Engineer: The target is protein-L-isoaspartate O-methyltransferase from the Microgenomates group: MTTREEMLETIRRYGVVDERVLAVLAGVDRAKFIAKEWKGVAYEDRPIPIGHEQTISQPYTVARMIELLVQSAKFIVQSSKVLEIGTGSGWQTGILAKLFAQVYSVEVIPELAERAGEILGKLKVQNAKLKVGDGKEGWREFAPYDGIICGANAQEAPRAWGDESKGGDEMGEF

The starting design is an antibody Fv, numbered sequentially along each chain: VH: EVQLQESGPGLVKPGGSLSLSCAASGFTFSDYDMSWVRQTPERGLEWVAYIDDDGDITYAPSTVKGRFTVSRDNAKNTLYLQMNSLTSEDTAVYYCAADDLFWLMIFDYWGQGTLVTVSS VL: DIQMTQSPASLSASVGDRVTITCRASENVYFLLAWYQQKPGKSPKLLVYNADTLQEGVPSRFSGSGSGTDFSLTISSLQPEDFATYYCQHAFSEPVTFGSGTKLEIK

Backbone model:
């Protein structure tokens, strides 16, 4: 059974070097966000099914996207806030909650948003707010954001994300 | 008030078995990962078992793997440790501990400890 | 397994002194390090987690620092209730391991 240490070593070997990102990935347990039948492979560097034709993303992909966000943001401080498009399992949401002061997360699939909220609530994550909604519309109520993170294949941010981001630089390269 | 109470002290002969329990109160037990940690004057503190909140994942270090089995009953708010094939090296004070909810393997709450003696 | 080396093994100090205890990990544990206090006949008590974050209810005279492999715990003005044994513990990987302890004694 792959361990958390082996997961982190794989991520480091693939080029993620930010110590804060690596430490938070180690500390926020990916296995808590995975269904019982899949927990034996929780730390393998692969996507894992979470239902509704969705997956918890590959650990490397999550680590790399967050590293890019952290490197591009001026504000990893108590006052910083970020928008996450696609809550999914909630694992990335939990990692962001340890790196940023506030996390706002939008999930189009109500059942996934509900399950992620239950897990994060159980873990006493108090600085993440979730909503069910269309990710293309962002979350205007709490704009502007210090950064926006989305799926690995995003090629162009919708206009709403640009309008909600401070400084206009909301995406890392993926 | 958070409280963890281990079962009373035990004396067992080498090669024997002993089962420990830990009763929890003052918090939502089923939300917490739990661990067993033992202590001797010679070796200090040693983590010996981990079980996640719903009992699906357990870990043990190589020093006790295959001999110690951790389990839990969330309906009874009780953590268990089954210890088999005991040797004098297993003589220690055993603590149950509640892991931090957010940070894995940080031990927020500790029981009072119970002495296990393995002696002929 | 990651080895945790504490020093000194024991330390004599007076009330009001500033004391510093060190902990070295054999491998990078990032900031995933905790400090515990244990008084005779009592169980350990969490003081510091993530290298520098005080547990709720811990007096502000305690502070932790460090990352990677080298860590320290400082008591800025020693009080009578601080005479105890102190342990570091990494939380990076299985198995998590503890230092051998530093016994702080009254001079």
């Amino acid at each position: 059974m792959t361990t958390r240490e082996e997961m982190l070593e794989t991520i480091r070997r693939y080029g993620v070097v930010d110590e804060r990102v690596l430490a938070v990935l180690a500390g926020v347990d990916r296995a808590k966000f995975i269904a019982k039948e899949w927990k034996g492979v929780a730390y393998e560097d692969r996507p894992i099914p979470i239902g509704h034709e969705q997956t918890i993303s590959q650990p490397y992909t999550v680590a790399r996207m967050i590293e890019l966000l952290v490197q591009s943001a001026k504000f990893i401080v108590q006052s910083s806030k970020v928008l996450e498009i696609g809550t999914g399992s909630g694992w990335q949401t939990g990692i962001l909650a340890k790196l940023f002061a506030q996390v706002y997360s939008v999930e189009v699939i109500p059942e996934l948003a509900e399950r992620a909220g239950e897990i994060l609530g159980k873990l006493k994550v108090q600085n993440a707010k979730l909503k069910v909604g269309d990710g293309k519309e962002g979350w205007r109520e709490f704009a502007p954001y210090d950064g926006i993170i989305c799926g690995a294949n995003a090629q162009e941010a919708p206009r709403a994300w640009g309008d909600e981001s401070k400084g206009g630089d909301e995406m890392g390269e993926f | 008030e958070v409280q963890l109470q281990e079962s009373g002290p035990g004396l067992v002969k080498p090669g024997g078995s002993l089962s420990l329990s830990c009763a929890a109160s003052g918090f939502t037990f089923s939300d917490y990962d739990m661990s067993w940690v033992r202590q001797t004057p010679e070796r200090g503190l040693e983590w010996v078992a981990y079980i996640d909140d719903d009992g699906d994942i357990t870990y043990a270090p190589s020093t006790v793997k295959g001999r110690f089995t951790v389990s839990r009953d969330n309906a009874k708010n009780t953590l268990y440790l089954q210890m088999n094939s005991l040797t004098s090296e297993d003589t220690a004070v055993y603590y149950c501990a509640a892991d931090d909810l957010f940070w894995l393997m940080i031990f927020d709450y500790w029981g009072q400890g119970t002495l296990v003696t393995v002696s002929s | 397994d990651i080895q945790m080396t504490q020093s000194p093994a024991s330390l004599s100090a007076s009330v009001g002194d500033r004391v510093t205890i060190t902990c070295r990990a054999s491998e990078n544990v990032y900031f995933l390090l905790a400090w515990y206090q244990q008084k005779p006949g009592k169980s350990p008590k969490l003081l510091v987690y993530n290298a520098d974050t005080l547990q709720e209810g811990v007096p502000s005279r305690f502070s932790g620092s460090g990352s990677g492999t080298d860590f320290s715990l400082t008591i800025s003005s020693l009080q009578p209730e601080d005479f105890a044994t102190y342990y570091c513990q990494h939380a990076f990987s299985e198995p998590v391991t503890f230092g051998s302890g530093t016994k702080l004694e009254i001079k």

How does it sit?

Analyst: Mostly against helices. Aspartates in heavy-chain CDR-H2 face the target's Lys32, Lys36, Lys39 and Lys122. CDR-H3 lays hydrophobic side chains around the target's Gly27, while the light chain covers its Glu5, Leu8 and Glu19 to Ala26. All structures and outcomes here are computed, with each effect inferred by comparing modelled interfaces rather than measured.

Engineer: Heavy-chain Asp52 forms a salt bridge with the target's Lys39. Does Asp52 to Ser strengthen binding?

Analyst: No, predicted binding gets weaker. Serine only grazes the target's Lys32. Heavy-chain Phe102 gains a backbone hydrogen bond to the target's Lys98, but that apparently cannot repay the lost charge pair.

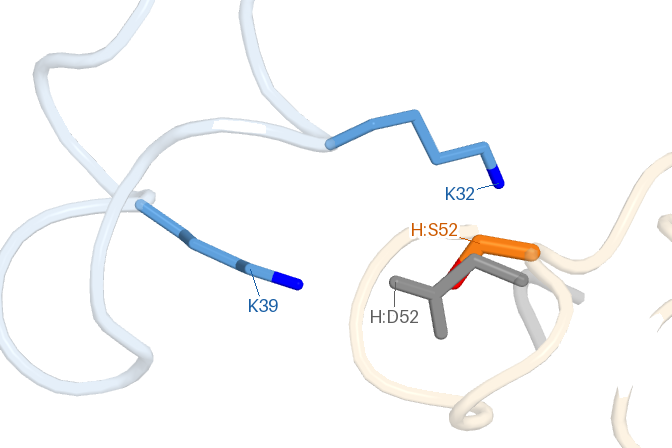
Heavy-chain Asp52 to Ser near Lys32 and Lys39, with the old side chain gray, the new one orange and target residues blue. Dashes in these pictures mark polar contacts in a single prediction; the discussion ignores those that don't recur across predictions.

Engineer: Heavy-chain Leu101 rests on the target's Lys124, and light-chain Ser93 on its Glu5. How do Leu101 to Ser and Ser93 to Ala together alter the interaction?

Analyst: The modelled interaction is diminished. Ala93 still meets Glu5, but Ser101 leaves Lys124, and heavy-chain Asp53 loses its salt bridge to the target's Lys122. Losing leucine's nonpolar surface may matter, though the two edits cannot be separated.

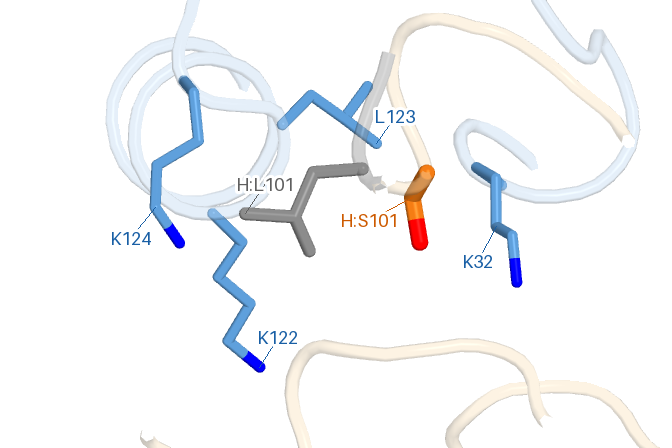
Heavy-chain Leu101 to Ser, with the target's Lys32, Lys122, Leu123 and Lys124.

Engineer: Heavy-chain Leu104 lies against the target's Arg4 and Asp29, with a backbone hydrogen bond to its Gly27. Is the Leu104 to Ser variant the better binder?

Analyst: No, it is predicted far worse, with no reliable placement on the target. Serine could still make the backbone bond, so the likely problem is a side chain too short to fill the space.

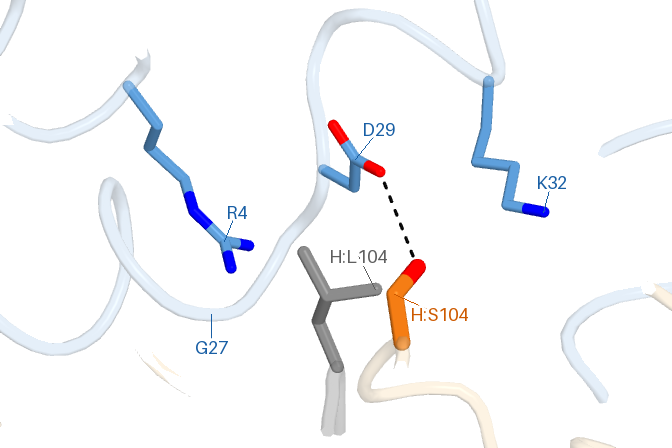
Heavy-chain Leu104 to Ser, with the target's Arg4, Gly27, Asp29 and Lys32.

Engineer: Light-chain Ala91 just brushes the target's Arg4, and light-chain Ser93 contacts its Glu5. Does pairing Ala91 to Ser with Ser93 to Thr reduce affinity?

Analyst: No, predicted affinity increases, and this becomes the baseline. Ser91 remains peripheral, while Thr93 keeps the Glu5 contact and adds a hydrogen bond. Threonine's branching may hold its hydroxyl toward the carboxylate, but the gain belongs to the pair.

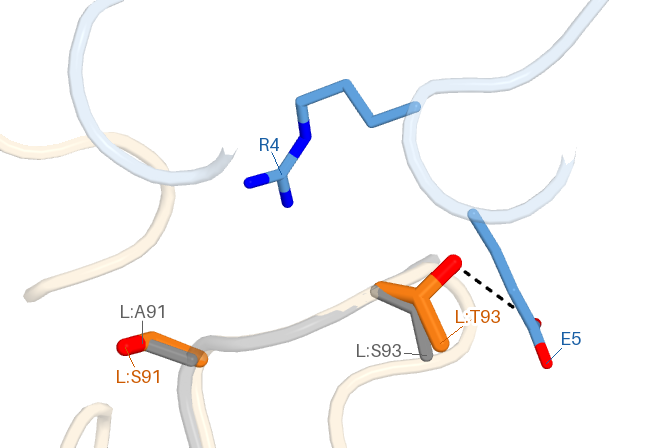
Light-chain Ser93 to Thr and Ala91 to Ser, with the target's Arg4 and Glu5.

Engineer: In this baseline, heavy-chain Leu104 still touches the target's Arg4 and Asp29. Should Leu104 to Ser be avoided here?

Analyst: Yes, predicted binding drops sharply, and the docking is again uncertain. The light-chain gain evidently cannot make up for shortening this side chain.

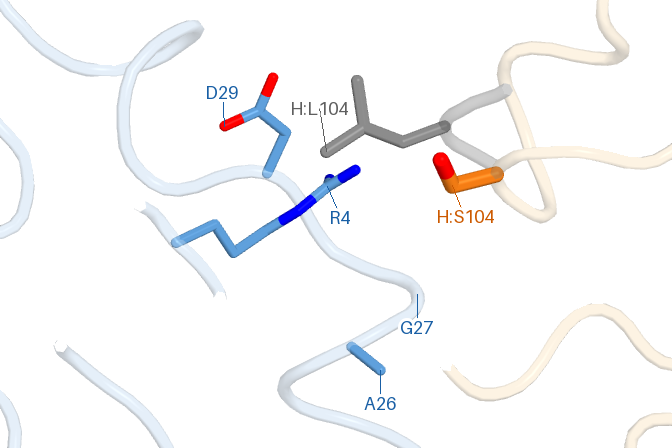
Heavy-chain Leu104 to Ser, with the target's Arg4, Ala26, Gly27 and Asp29.

Engineer: Light-chain Leu32 only skims the target's Ala23 and Ala26. Tell me what Leu32 to Phe does to affinity.

Analyst: It lowers predicted affinity greatly, leaving no trustworthy arrangement to inspect. Such light contacts do not explain that. Perhaps the ring crowds the helix or neighboring binder loops.

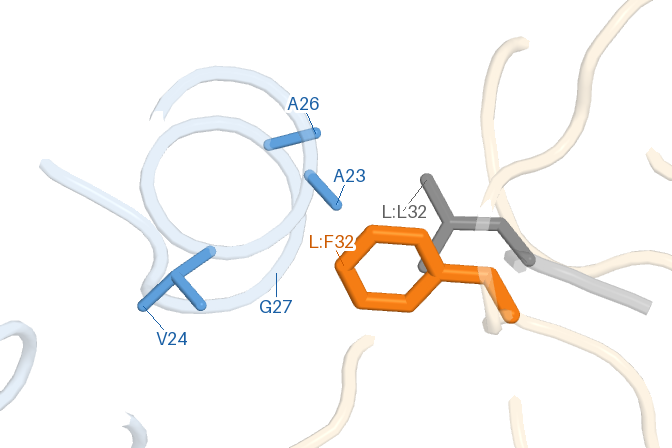
Light-chain Leu32 to Phe, with the target's Ala23, Val24, Ala26 and Gly27.

Engineer: Heavy-chain Tyr50 makes slight contact with the target's Asp29, and light-chain Thr93 hydrogen-bonds to its Glu5. Do Tyr50 to Asp and Thr93 to His strengthen binding?

Analyst: No, predicted binding gets much weaker, and the complex cannot be modelled with confidence. Asp50 might repel Asp29, or the larger His93 might fit poorly beside Glu5. Either or both could be responsible.

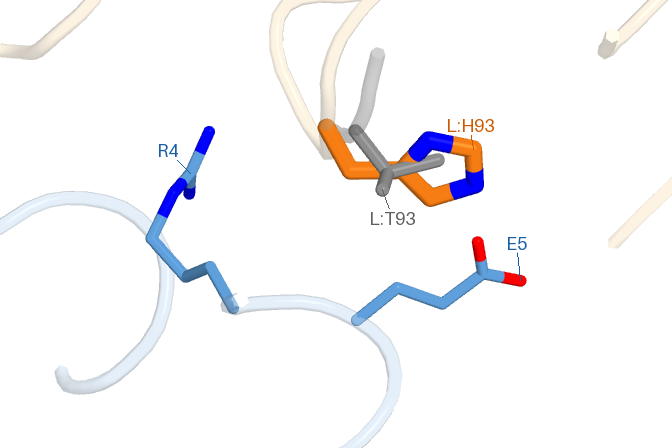
Light-chain Thr93 to His, with the target's Arg4 and Glu5.

Engineer: Light-chain Asn28 now sits at the fringe of the target's Glu19, and light-chain Leu32 skims its Ala23 and Ala26. How do Asn28 to Gly and Leu32 to Ile alter the interaction?

Analyst: It is greatly diminished in the prediction, with no dependable binding position. Glycine could loosen CDR-L1, and isoleucine branches closer to the backbone than leucine. Both replacements of Leu32 accompany large losses, hinting that its shape matters, though this step does not isolate it.

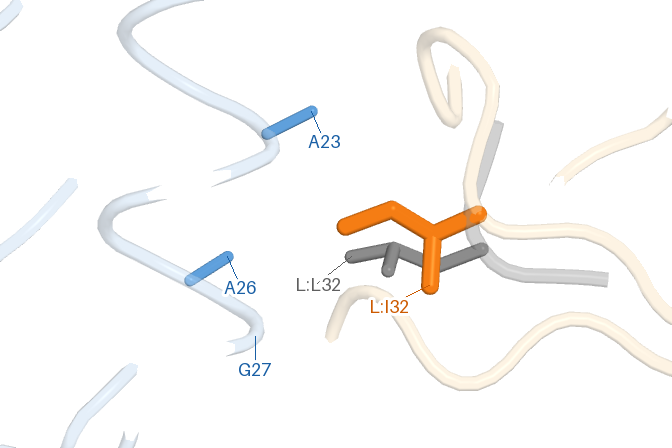
Light-chain Leu32 to Ile, with the target's Ala23, Ala26 and Gly27.

Engineer: Light-chain Phe92 presses against the target's Glu5, Leu8 and Ala26, and its backbone hydrogen-bonds to the target's Arg4. Is the Phe92 to Leu variant the better binder?

Analyst: Yes, it is predicted better and becomes the baseline. Leu92 keeps the backbone bond but gives up the ring's packing, so the contacts do not explain the gain. A slimmer side chain may let the loop settle more easily.

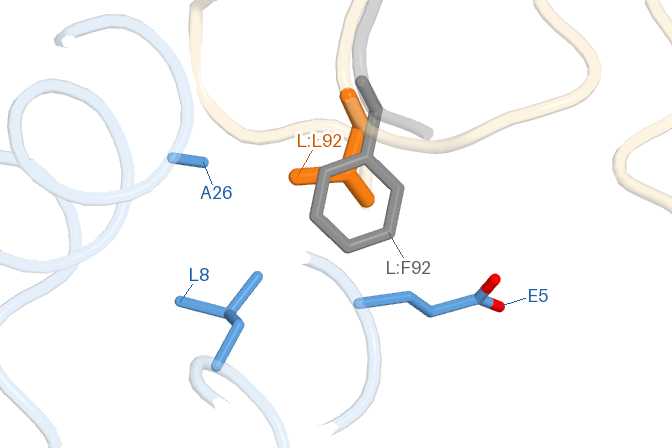
Light-chain Phe92 to Leu, with the target's Glu5, Leu8 and Ala26.

Engineer: Heavy-chain Leu101 leans on the target's Lys124. Does Leu101 to Ala alone reduce affinity?

Analyst: Yes, predicted affinity decreases, even though alanine still reaches Lys124 and heavy-chain Asp31 gains a salt bridge to it. Leucine probably buries more surface among the target's long side chains, which also fits the earlier serine result.

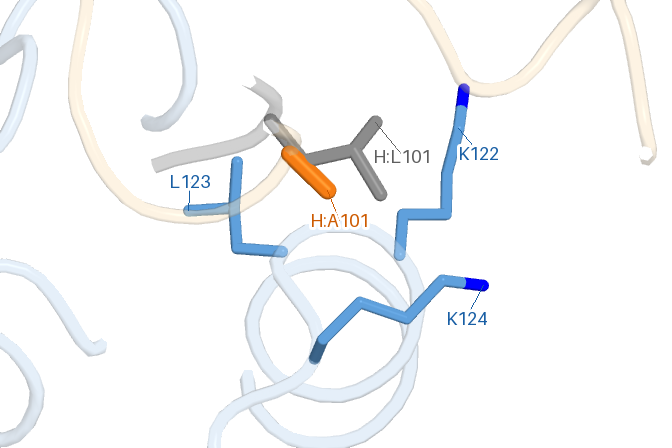
Heavy-chain Leu101 to Ala, with the target's Lys122, Leu123 and Lys124.

Engineer: Heavy-chain Asp56 touches the target's Lys36 and Lys39 and forms salt bridges with both. Should Asp56 to Ser be avoided?

Analyst: No, it boosts predicted binding and joins the baseline. Ser56 hydrogen-bonds to Lys36 and stays against Lys39. Heavy-chain Asp53 moves its salt bridge from the target's Lys32 to Lys39, and heavy-chain Asp54 gains a backbone hydrogen bond to Lys36. Removing one charge from a crowded acidic loop may let the others pair more comfortably.

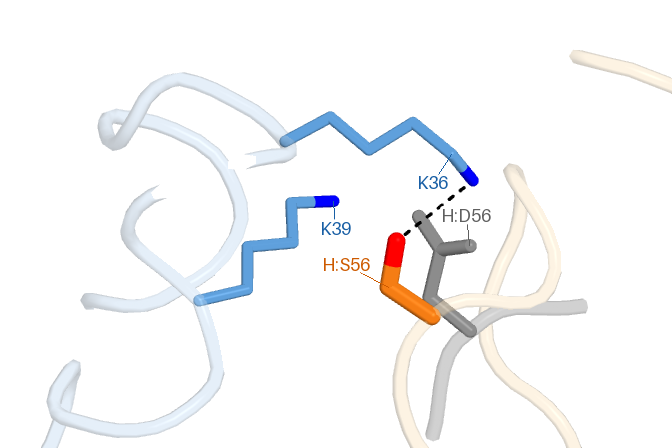
Heavy-chain Asp56 to Ser, with the target's Lys36 and Lys39.

Engineer: Heavy-chain Leu104 contacts the target's Arg4, Gly27 and Asp29, bonding backbone to backbone with Gly27. Light-chain Glu94 forms a salt bridge with that arginine. What do Leu104 to Pro and Glu94 to Ser do to affinity?

Analyst: They lower it greatly in the prediction. Proline, which has no backbone NH, loses the Gly27 bond and the Asp29 contact. Ser94 gives up the salt bridge, and the CDR-H2 hydrogen bonds to the target's Lys36 vanish too. Both edits plausibly contribute.

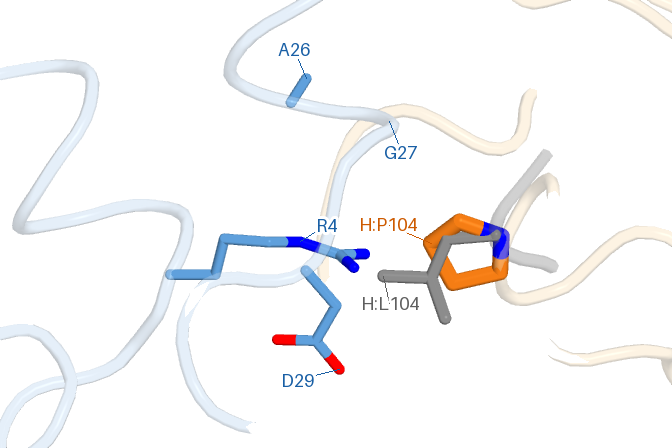
Heavy-chain Leu104 to Pro, with the target's Arg4, Ala26, Gly27 and Asp29.

Engineer: Heavy-chain Asp31 rests against the target's Lys122, and light-chain Leu92 has its backbone bond to the target's Arg4. Do Asp31 to Asn and Leu92 to Lys strengthen binding?

Analyst: No, predicted binding stays about the same, so the baseline stands. Both contacts survive. Neither seems to depend on side-chain charge, although opposing effects could cancel.

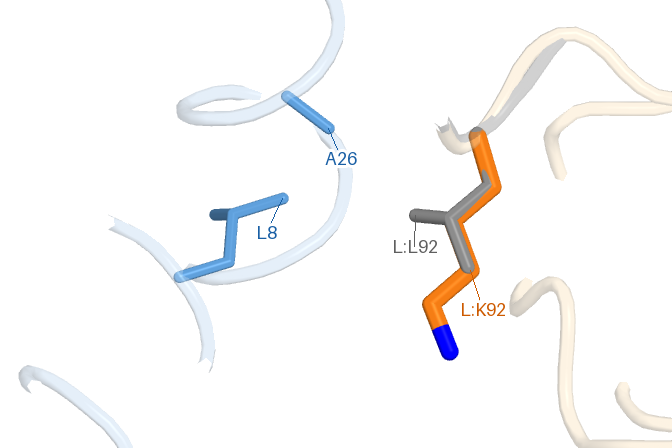
Light-chain Leu92 to Lys, with the target's Leu8 and Ala26.

Engineer: Heavy-chain Leu104 sits among the target's Arg4, Gly27 and Asp29. How does Leu104 to Lys alter the interaction?

Analyst: It leaves the predicted strength essentially unaltered, and leucine stays. Lysine keeps the Gly27 backbone bond and lies along Arg4 and Asp29. Its new salt bridge to Asp29 may be offset by repulsion from Arg4. Alongside serine and proline, this suggests the position needs reach and an ordinary backbone.

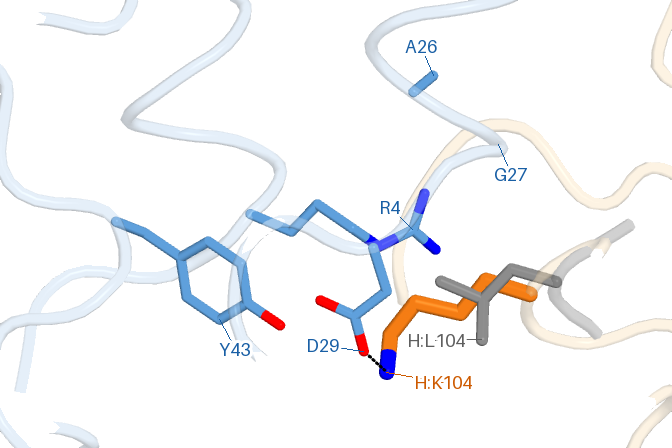
Heavy-chain Leu104 to Lys, with the target's Arg4, Ala26, Gly27, Asp29 and Tyr43.

Engineer: Which design comes out best overall?

Analyst: The one carrying heavy-chain Asp56 to Ser and light-chain Ala91 to Ser, Phe92 to Leu and Ser93 to Thr. It is predicted to bind far better than the start, with a confidently modelled interface: VH: EVQLQESGPGLVKPGGSLSLSCAASGFTFSDYDMSWVRQTPERGLEWVAYIDDDGSITYAPSTVKGRFTVSRDNAKNTLYLQMNSLTSEDTAVYYCAADDLFWLMIFDYWGQGTLVTVSS VL: DIQMTQSPASLSASVGDRVTITCRASENVYFLLAWYQQKPGKSPKLLVYNADTLQEGVPSRFSGSGSGTDFSLTISSLQPEDFATYYCQHSLTEPVTFGSGTKLEIK

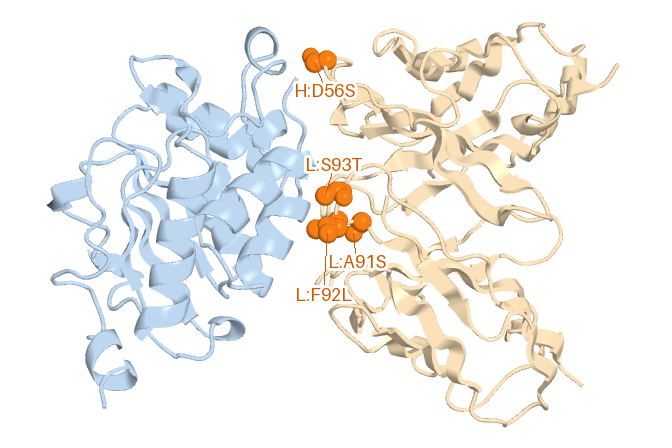
The whole final complex, with the target pale blue, the binder pale orange and side chains that differ from the start as orange spheres.

Engineer: So what does this target want from a binder?

Analyst: The predictions favor a long side chain at heavy-chain 104, leucine or lysine, spanning the target's Arg4 and Asp29 while its backbone bonds to Gly27. They favor leucine over small residues at heavy-chain 101. Heavy-chain Phe102 and Trp103 and light-chain Tyr30 and Phe31 supply aromatic contacts, though no step tests them.

Facing the target's Lys36 and Lys39, they favor aspartate at heavy-chain 52 but neutral serine at 56. Near its Arg4 and Glu5, they favor light-chain Ser91 with Thr93, and leucine over phenylalanine at 92, with Glu94 retained to pair with the arginine.

They disfavor shortening heavy-chain Leu101 or Leu104, and putting phenylalanine at light-chain 32. Proline at heavy-chain 104, aspartate at heavy-chain 50, and glycine at 28, isoleucine at 32, histidine at 93 or serine at 94 in the light chain are also suspect, though each appears only in a pair.